Mutating an antibody Fv against a bacterial acyl-CoA thioesterase

This site on a bacterial acyl-CoA thioesterase posed a problem of mixed chemistry. Its strands displayed isoleucine, leucine and tryptophan among charged side chains, with helices and a polar loop alongside. A binder had to cover the greasy groups while leaving the polar ones either a partner or access to water.

The target sequence: METQPVRVDDIDDLGHVNTVVYLRWVQDVAAAHWESATSPAERADIGWVVLRQEIDYKHPARPGDDVIGRTWVGRPSAATFERHTEILRARDQRVLARARSLWCPVHPGTGRLRRIDSTLHDRFYAH

The starting antibody Fv: VH: QVQLVQSGAEVKKPGASVKVSCKAFGYTFTNYIMHWVRQAPGQGLEWVGWIDPYNGLINYAQKFQGRVTMTRDTSISTAYMELSRLRSDDTAVYYCARALLGLFTPAIWGQGTMVTVSS VL: DIQMTQSPSSVSASVGDRVTIACRASESVSIMVNWYQQRPGKAPQLLIYAASNLASGVPSRFSGSGSGTDFTLTINSLQPEDFATYYCQQDYISPFTFGGGTKLEIK

Computed backbone of the complex, before any changes:
């Protein structure tokens, strides 16, 4: 899991973390989760394209807040891979934002769709 | 294979401190939350807190706030829990437990460390 | 703090029986409930995470269900090795509280 300190240049006119920053956090958590579950060879062989991001903003993040992500994936459906992500305030685990993302695996060299192996989900949760 | 190996049993007097270690093997130590959970003899499980070994971020159960300190040494893949101002009701087996990737679910457990507090 | 109330506190059953253990959260925990098996003198072992997902290496006779406040663990066709204590735990919001346990005993 990743954490990011809130930076001054990420603050909107209301003194809150800009909503675009939340989307950046969601993407960072997804990337870290994928990288932690895979080898360099696998990462070189699979690219990911986001098809849809849905995000609910529950509570504002403020300067000085440490955040941590919680993320999990569902089983693939056809050519898509659903991810759920929650961005949490670290000190009390309050949900700041909740996201649902649809990803599509592609061949990095061609951009063509790849098959999603049913074992991909299990990759993340093997001991 | 993934494994957590904890330090040996401790006997302490009330008022003392104890520091339990948990050494991780077989995985990238900094990629997973580490929990501490205790179990008094004949009792259920009680969550103490977690540490993120990547950056040292912590979250403690309120009842332990002020008495517990969780740290880690990433160079030796080891997490630590220190409990101070011990009292007899701190007698328990203390477990470290590694979370699932991306979740907080305690999944891989150490063998446990018995801490006995007696006068 | 979210209280996890587990019932029954104990159950006697025979090999081959179906057993259901309930866990109720004092407020919604979404699907963030885990189930553990603990044998005497041993560390807990994860059975189910996120309400219904079977942990790696766990036999398919174990299943979990629920969301919100009401959760169940079901064991189909009990085996001799299933006689142990079972705990639920929420990991939605800290402190990550456990249920009081259910001791499953051979009849």
């Amino acid at each position: 899991m990743e954490t990011q300190p809130v930076r001054v240049d990420d603050i909107d006119d209301l003194g809150h973390v800009n909503t675009v920053v939340y989307l950046r956090w969601v993407q960072d958590v997804a990337a870290a989760h994928w990288e932690s579950a895979t080898s360099p060879a696998e990462r070189a062989d699979i690219g990911w394209v986001v098809l849809r991001q849905e995000i609910d903003y529950k509570h504002p993040a403020r300067p000085g807040d440490d955040v941590i992500g919680r993320t999990w994936v569902g089983r693939p459906s056809a050519a898509t891979f659903e991810r759920h992500t929650e961005i949490l305030r670290a000190r009390d685990q309050r949900v700041l934002a909740r996201a649902r993302s649809l990803w599509c695996p592609v061949h990095p060299g061609t951009g063509r769709l790849r098959r999603i192996d049913s074992t991909l989900h299990d990759r993340f949760y093997a001991h | 294979q993934v494994q957590l190996v904890q330090s040996g049993a401790e006997v302490k007097k009330p008022g003392a401190s104890v520091k339990v270690s948990c050494k991780a093997f077989g995985y990238t130590f900094t990629n997973y939350i580490m929990h501490w959970v205790r179990q008094a003899p004949g009792q259920g499980l009680e969550w103490v807190g977690w540490i993120d070994p990547y950056n040292g971020l912590i979250n403690y159960a309120q009842k332990f706030q002020g008495r517990v300190t969780m740290t880690r040494d990433t160079s030796i893949s080891t997490a630590y829990m220190e409990l101070s101002r011990l009292r007899s009701d701190d007698t328990a087996v203390y477990y470290c437990a590694r979370a699932l990737l991306g979740l907080f679910t305690p999944a891989i457990w150490g063998q446990g460390t018995m801490v006995t507090v007696s006068s | 703090d979210i209280q996890m109330t587990q019932s029954p506190s104990s159950v006697s059953a025979s090999v081959g029986d179906r057993v259901t253990i309930a866990c109720r959260a004092s407020e919604s925990v979404s699907i963030m409930v885990n189930w553990y098996q603990q044998r005497p003198g041993k560390a807990p072992q994860l059975l189910i995470y996120a309400a219904s997902n079977l942990a790696s290496g766990v036999p398919s006779r174990f299943s979990g269900s629920g969301s919100g406040t009401d959760f169940t663990l079901t064991i189909n066709s009990l085996q001799p090795e299933d006689f142990a204590t079972y705990y639920c735990q929420q990991d939605y919001i800290s402190p990550f509280t456990f249920g009081g346990g259910t001791k499953l005993e051979i009849k």

Residues are numbered sequentially along each chain, not by an antibody scheme. All structures and binding effects were predicted by a model, and experiments might show something different.

In the starting complex, heavy Leu101 to Phe104 of CDR-H3 lay across a target helix and the strands, flanked by CDR-H2 and the light chain. Each step mutated the parent sequence, meaning the best design up to that point.

The first step was light S56H, at a CDR-L2 serine that grazed target Tyr125 and His127. Predicted affinity was about unchanged, and the parent sequence was kept. The histidine only brushed target Ala126, suggesting that the position was too peripheral to matter much.

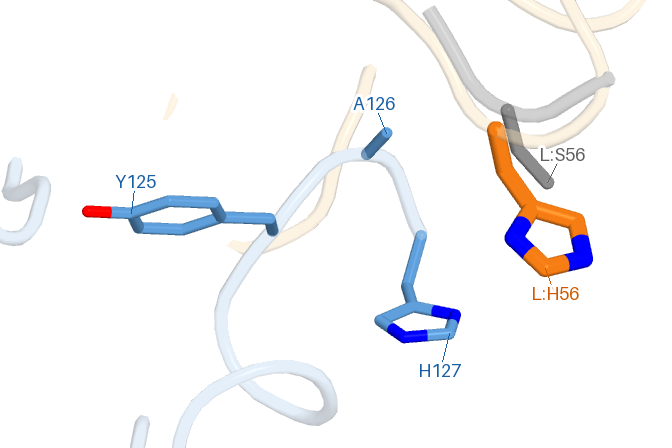
Light S56H is shown with the old side chain in gray, the new one in orange, and target Tyr125, Ala126 and His127 in blue. These views use one predicted model apiece and draw its polar contacts as dashes; some don't hold up in repeat predictions, and the text doesn't count them.

Heavy F104R replaced a CDR-H3 ring that rested against target Met1, Ile68, Arg70, Leu88 and Gln93. Predicted affinity fell sharply, and the model found no reliable pose. Arginine probably suited this patch poorly because it put a positive charge among hydrophobic groups and beside target Arg70.

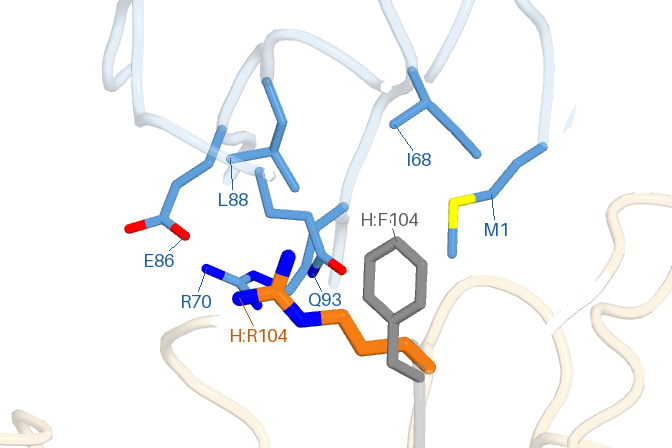
Heavy F104R is overlaid on the parent pose, with target Ile68, Arg70, Leu88 and Gln93.

Light Y49L changed a framework tyrosine that leaned on target Tyr125. The variant was far inferior by the score. Its placement was uncertain, but a branched leucine may have lacked the reach and flat face needed to meet the target ring.

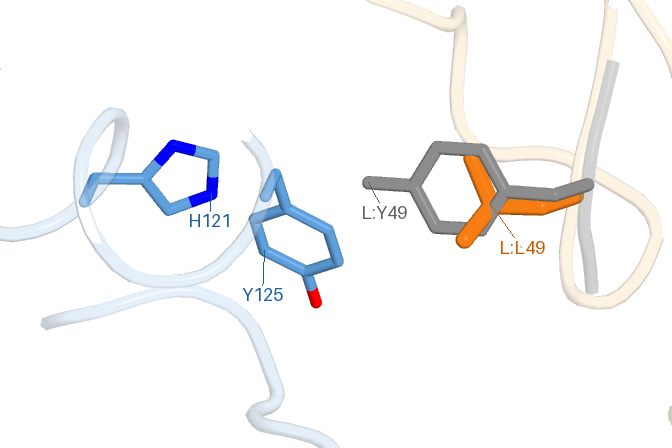
Light Y49L is shown beside target His121 and Tyr125.

Heavy G102Q added a side chain where the CDR-H3 backbone hydrogen-bonded to the backbone of target Thr71. By the model, this antibody was much less likely to bind. No dependable pose emerged. Backbone pairing requires a close approach, which the glutamine plausibly obstructed.

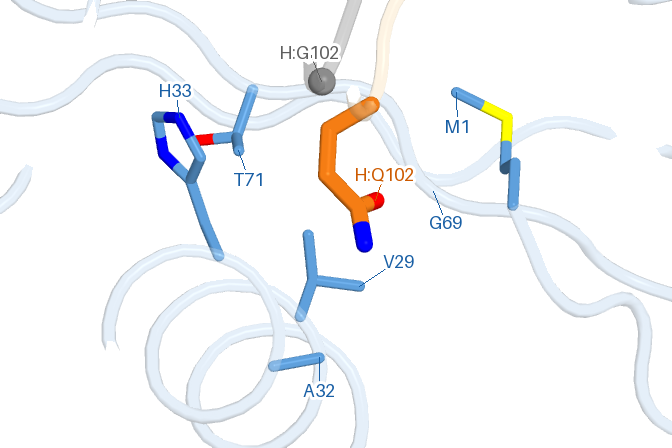
Heavy G102Q is shown among target Val29, Ala32, His33, Gly69 and Thr71.

Heavy G102M put a flexible, nonpolar side chain at the same contact with target Thr71. It was predicted to impair binding severely, again without a trustworthy pose. Since polar and nonpolar replacements fared alike, glycine's small size or backbone freedom was probably what mattered.

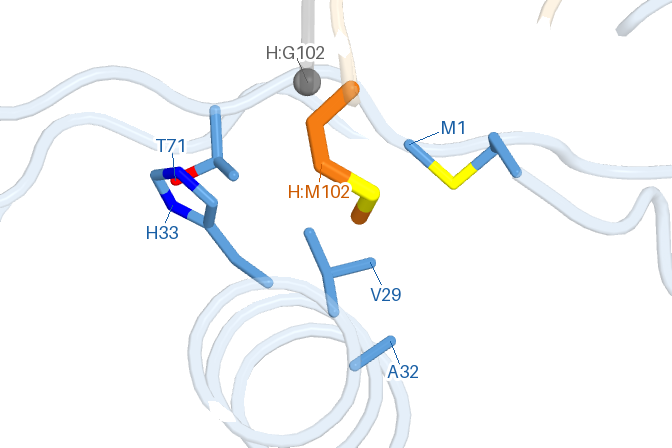
Heavy G102M is shown among target Val29, Ala32, His33 and Thr71.

Light M32Y exchanged a CDR-L1 methionine that lay against target Arg70 and Trp72. Predicted affinity fell steeply, leaving the starting Fv as the parent sequence. The complex could not be modelled with confidence. One possibility was that tyrosine's hydroxyl, held at the end of a rigid ring, could not be accommodated.

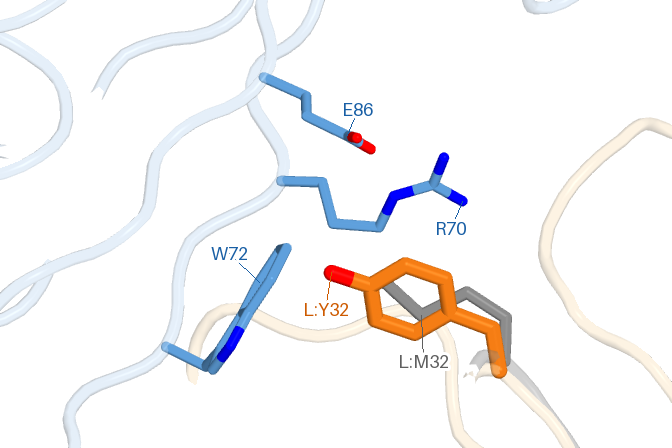
Light M32Y is overlaid on the parent pose, with target Arg70, Trp72 and Glu86.

Heavy D52T altered a CDR-H2 aspartate in faint contact with target Met1, Thr3 and Ile68. Predicted affinity rose, and the variant became the parent sequence. Threonine itself only skimmed target Thr3 and Ile68. Elsewhere, heavy Asn59 and heavy Arg98 gained hydrogen bonds to the backbones of target Arg91 and His127, respectively, and heavy Leu100 settled against target Ala126. Removing a charge beside a hydrophobic patch may have let the whole interface seat better.

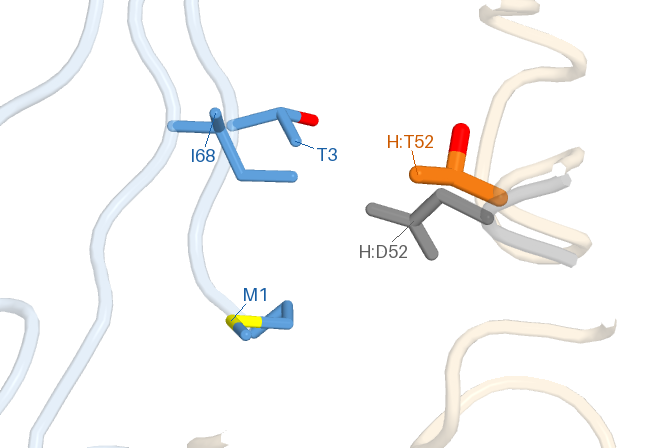
Heavy D52T is shown with target Met1, Thr3 and Ile68.

Heavy R98T then replaced the CDR-H3 arginine that bonded to the backbone of target His127. The result was far inferior by the score and had no convincing pose. Threonine was probably too short for that bond, although an arginine at the base of CDR-H3 can also support the shape of the loop.

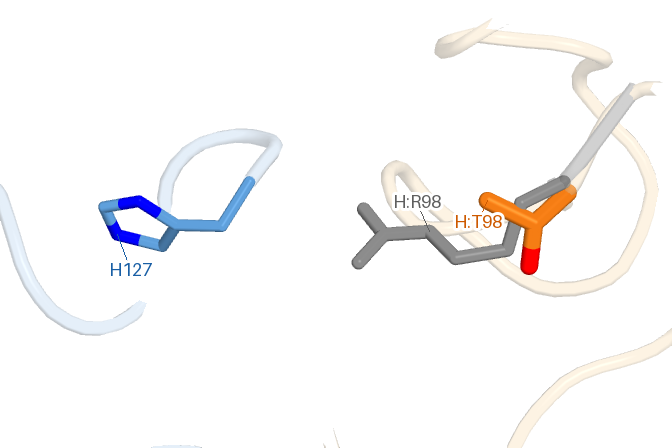
Heavy R98T is overlaid on the parent pose, with target His127.

Heavy T52R revisited the threonine that lightly touched target Thr3 and Ile68. Predicted affinity fell a long way, so threonine stayed. The arginine formed a salt bridge with target Glu2, but hydrogen bonds were lost from heavy Asn31 to target Ser36 and from light Tyr49 to the backbone of target Ala126. Its bulk may have shifted the antibody. Together, the residues tried here suggested a preference for something small and neutral.

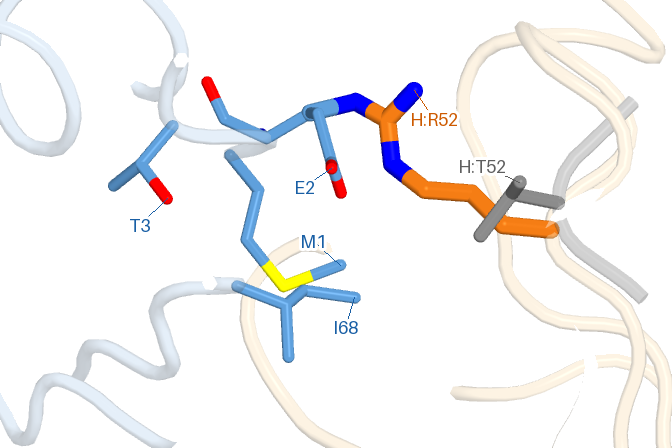
Heavy T52R is shown with target Met1, Glu2, Thr3 and Ile68.

Heavy F104Y added a hydroxyl to the ring nestled among target Met1, Ile68, Arg70, Leu88 and Gln93. The model judged the variant much less likely to bind and could not place it reliably. As with arginine, the likely cost was a longer, more polar group in a snug, largely nonpolar space.

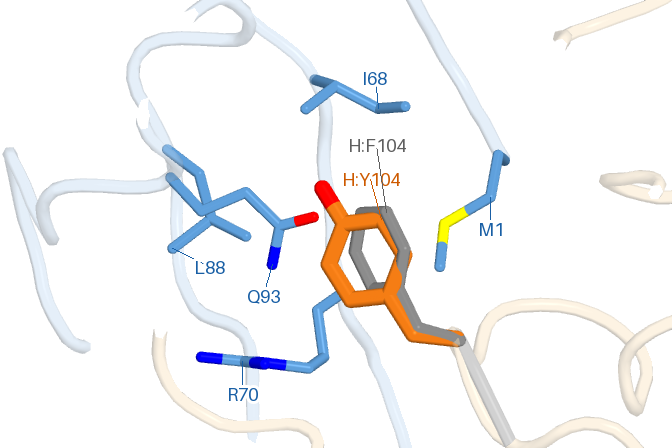
Heavy F104Y is overlaid on the parent pose, with target Met1, Ile68, Arg70, Leu88 and Gln93.

Light F96L changed a CDR-L3 ring that pressed on target Gln93. The mutation was predicted to improve binding and was carried forward with heavy D52T. Leucine scarcely reached target Gln93, but the backbone of light Asp91 gained a hydrogen bond to that residue. Light Tyr49 regained its packing against target Tyr125, and heavy Trp50 took over from heavy Leu57 against target Ala90. The smaller side chain may have given the glutamine room to find a polar partner.

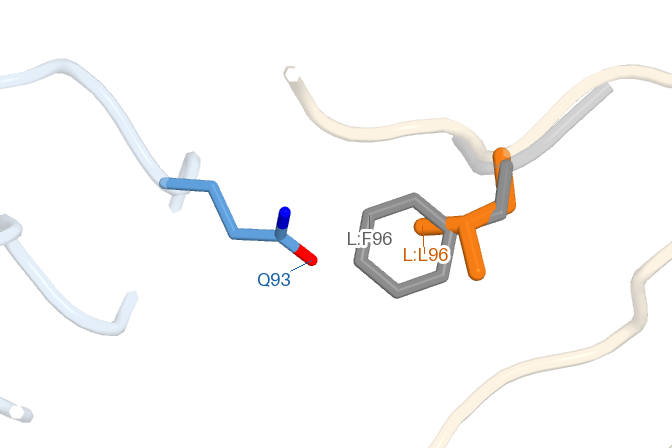
Light F96L is shown beside target Gln93.

Light S30E introduced a charge at a CDR-L1 serine with no persistent target contact. The variant was level by the score and was not adopted. Glutamate made a salt bridge with target Arg98 but also sat near target Glu86, so attraction and repulsion may have cancelled.

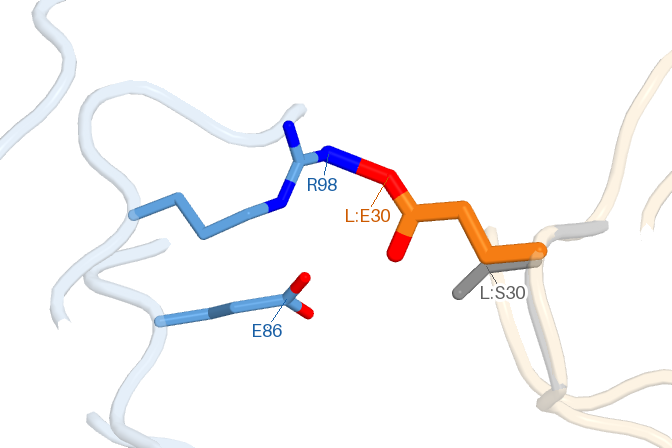
Light S30E is shown with target Glu86 and Arg98.

Heavy N31H replaced a CDR-H1 asparagine that hydrogen-bonded to target Ser36. Predicted affinity hardly moved, and asparagine remained. Histidine rested against the serine instead, while contacts lapsed between heavy Trp50 and target Ala90, light Tyr49 and target Tyr125, and the light Tyr92 backbone and target Gln93. The contacts did not explain why these losses cost so little.

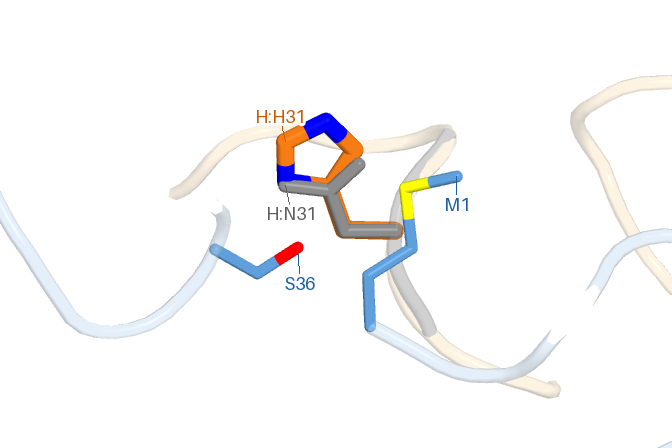
Heavy N31H is shown with target Met1 and Ser36.

Light M32F returned to the methionine lying on target Arg70 and Trp72. By the model, the variant was about as likely to bind as the parent sequence, which was retained. Phenylalanine kept both contacts and also reached target Glu86. This pointed to the hydroxyl, rather than the ring, as tyrosine's earlier problem, although the parent sequence had changed in between.

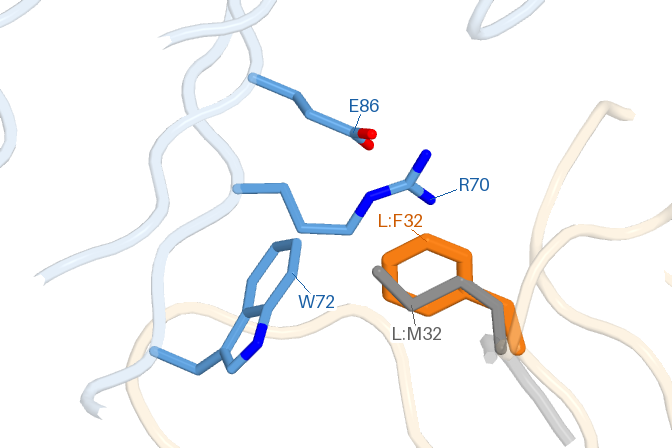
Light M32F is shown with target Arg70, Trp72 and Glu86.

Heavy P106M changed a CDR-H3 proline that made no lasting contact with the target. The variant was superior by the score and became the parent sequence. Methionine made no lasting contact either, but heavy Ile108 now lay against target His127, while heavy Arg98 lost its bond to that residue's backbone. Releasing proline's backbone constraint may have let the loop rearrange. The result also suggested that heavy R98T had disturbed more than a hydrogen bond.

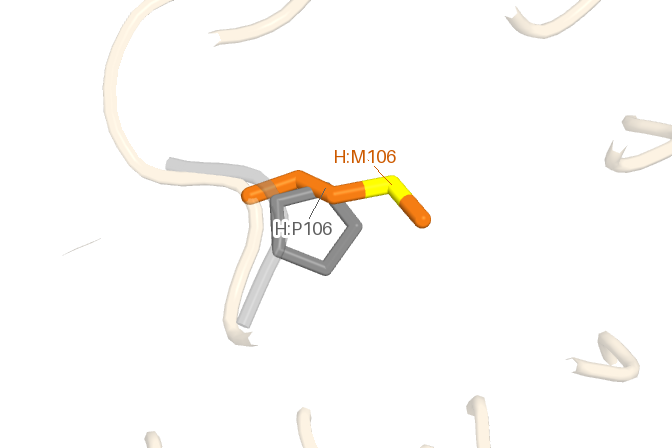
Heavy P106M is shown with no target residue near enough to draw.

Light I93N replaced a CDR-L3 isoleucine that glanced off target Asp92, Gln93 and Arg94. Predicted affinity held roughly steady, and the mutation was set aside. Asparagine bonded to the backbone of target Gln93, but heavy Asn59 lost its bond to the backbone of target Arg91, apparently an even trade.

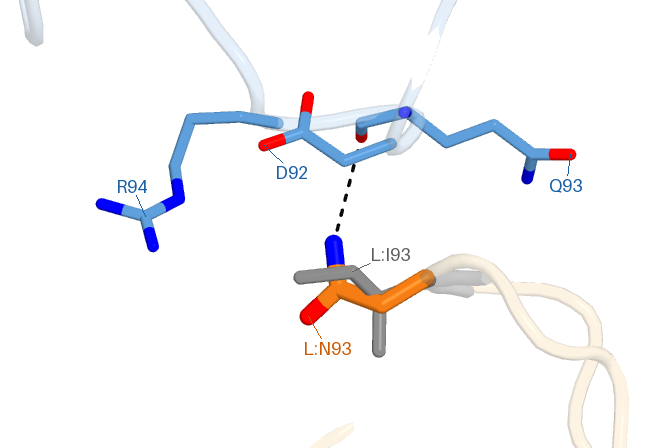
Light I93N is shown with target Asp92, Gln93 and Arg94.

The best design combined heavy D52T/P106M with light F96L. It was far superior to the starting Fv by the score, and its interface was predicted with confidence.

Its sequence: VH: QVQLVQSGAEVKKPGASVKVSCKAFGYTFTNYIMHWVRQAPGQGLEWVGWITPYNGLINYAQKFQGRVTMTRDTSISTAYMELSRLRSDDTAVYYCARALLGLFTMAIWGQGTMVTVSS VL: DIQMTQSPSSVSASVGDRVTIACRASESVSIMVNWYQQRPGKAPQLLIYAASNLASGVPSRFSGSGSGTDFTLTINSLQPEDFATYYCQQDYISPLTFGGGTKLEIK

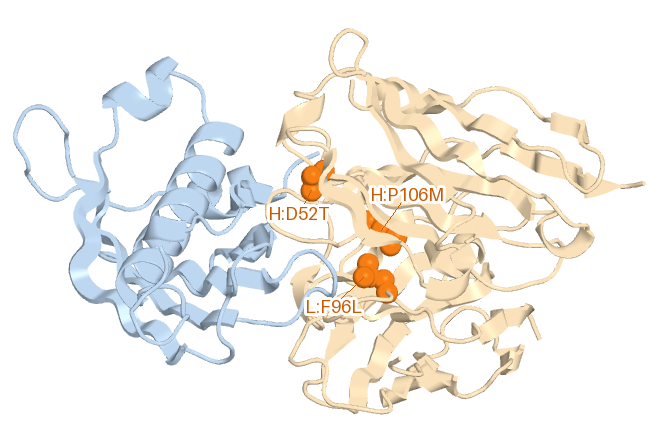
The whole final complex is shown with the target in pale blue, the antibody in pale orange, and heavy D52T/P106M and light F96L as orange spheres.

For this target, the predictions favored an interface built around CDR-H3, with glycine at heavy 102 for backbone pairing with target Thr71 and phenylalanine at heavy 104 against target Ile68, Arg70 and Leu88. They also favored keeping heavy Arg98, light Tyr49 against target Tyr125, and a nonpolar methionine or phenylalanine at light 32 over target Arg70 and Trp72. Heavy Trp50, Leu101 and Leu103 supplied further packing, and the CDR-L3 backbone bonded to target Arg70 and Gln93, though the residues making these contacts were not varied.

The predicted gains came from supporting positions that ended with little or no direct contact: a small, neutral threonine at heavy 52, leucine in place of a ring at light 96, and methionine in place of proline at heavy 106. The predictions disfavored a side chain at heavy 102, charge at heavy 52 or 104, and a ring hydroxyl at heavy 104 or light 32. A new salt bridge or hydrogen bond brought no predicted benefit when it came with nearby repulsion or lost contacts elsewhere.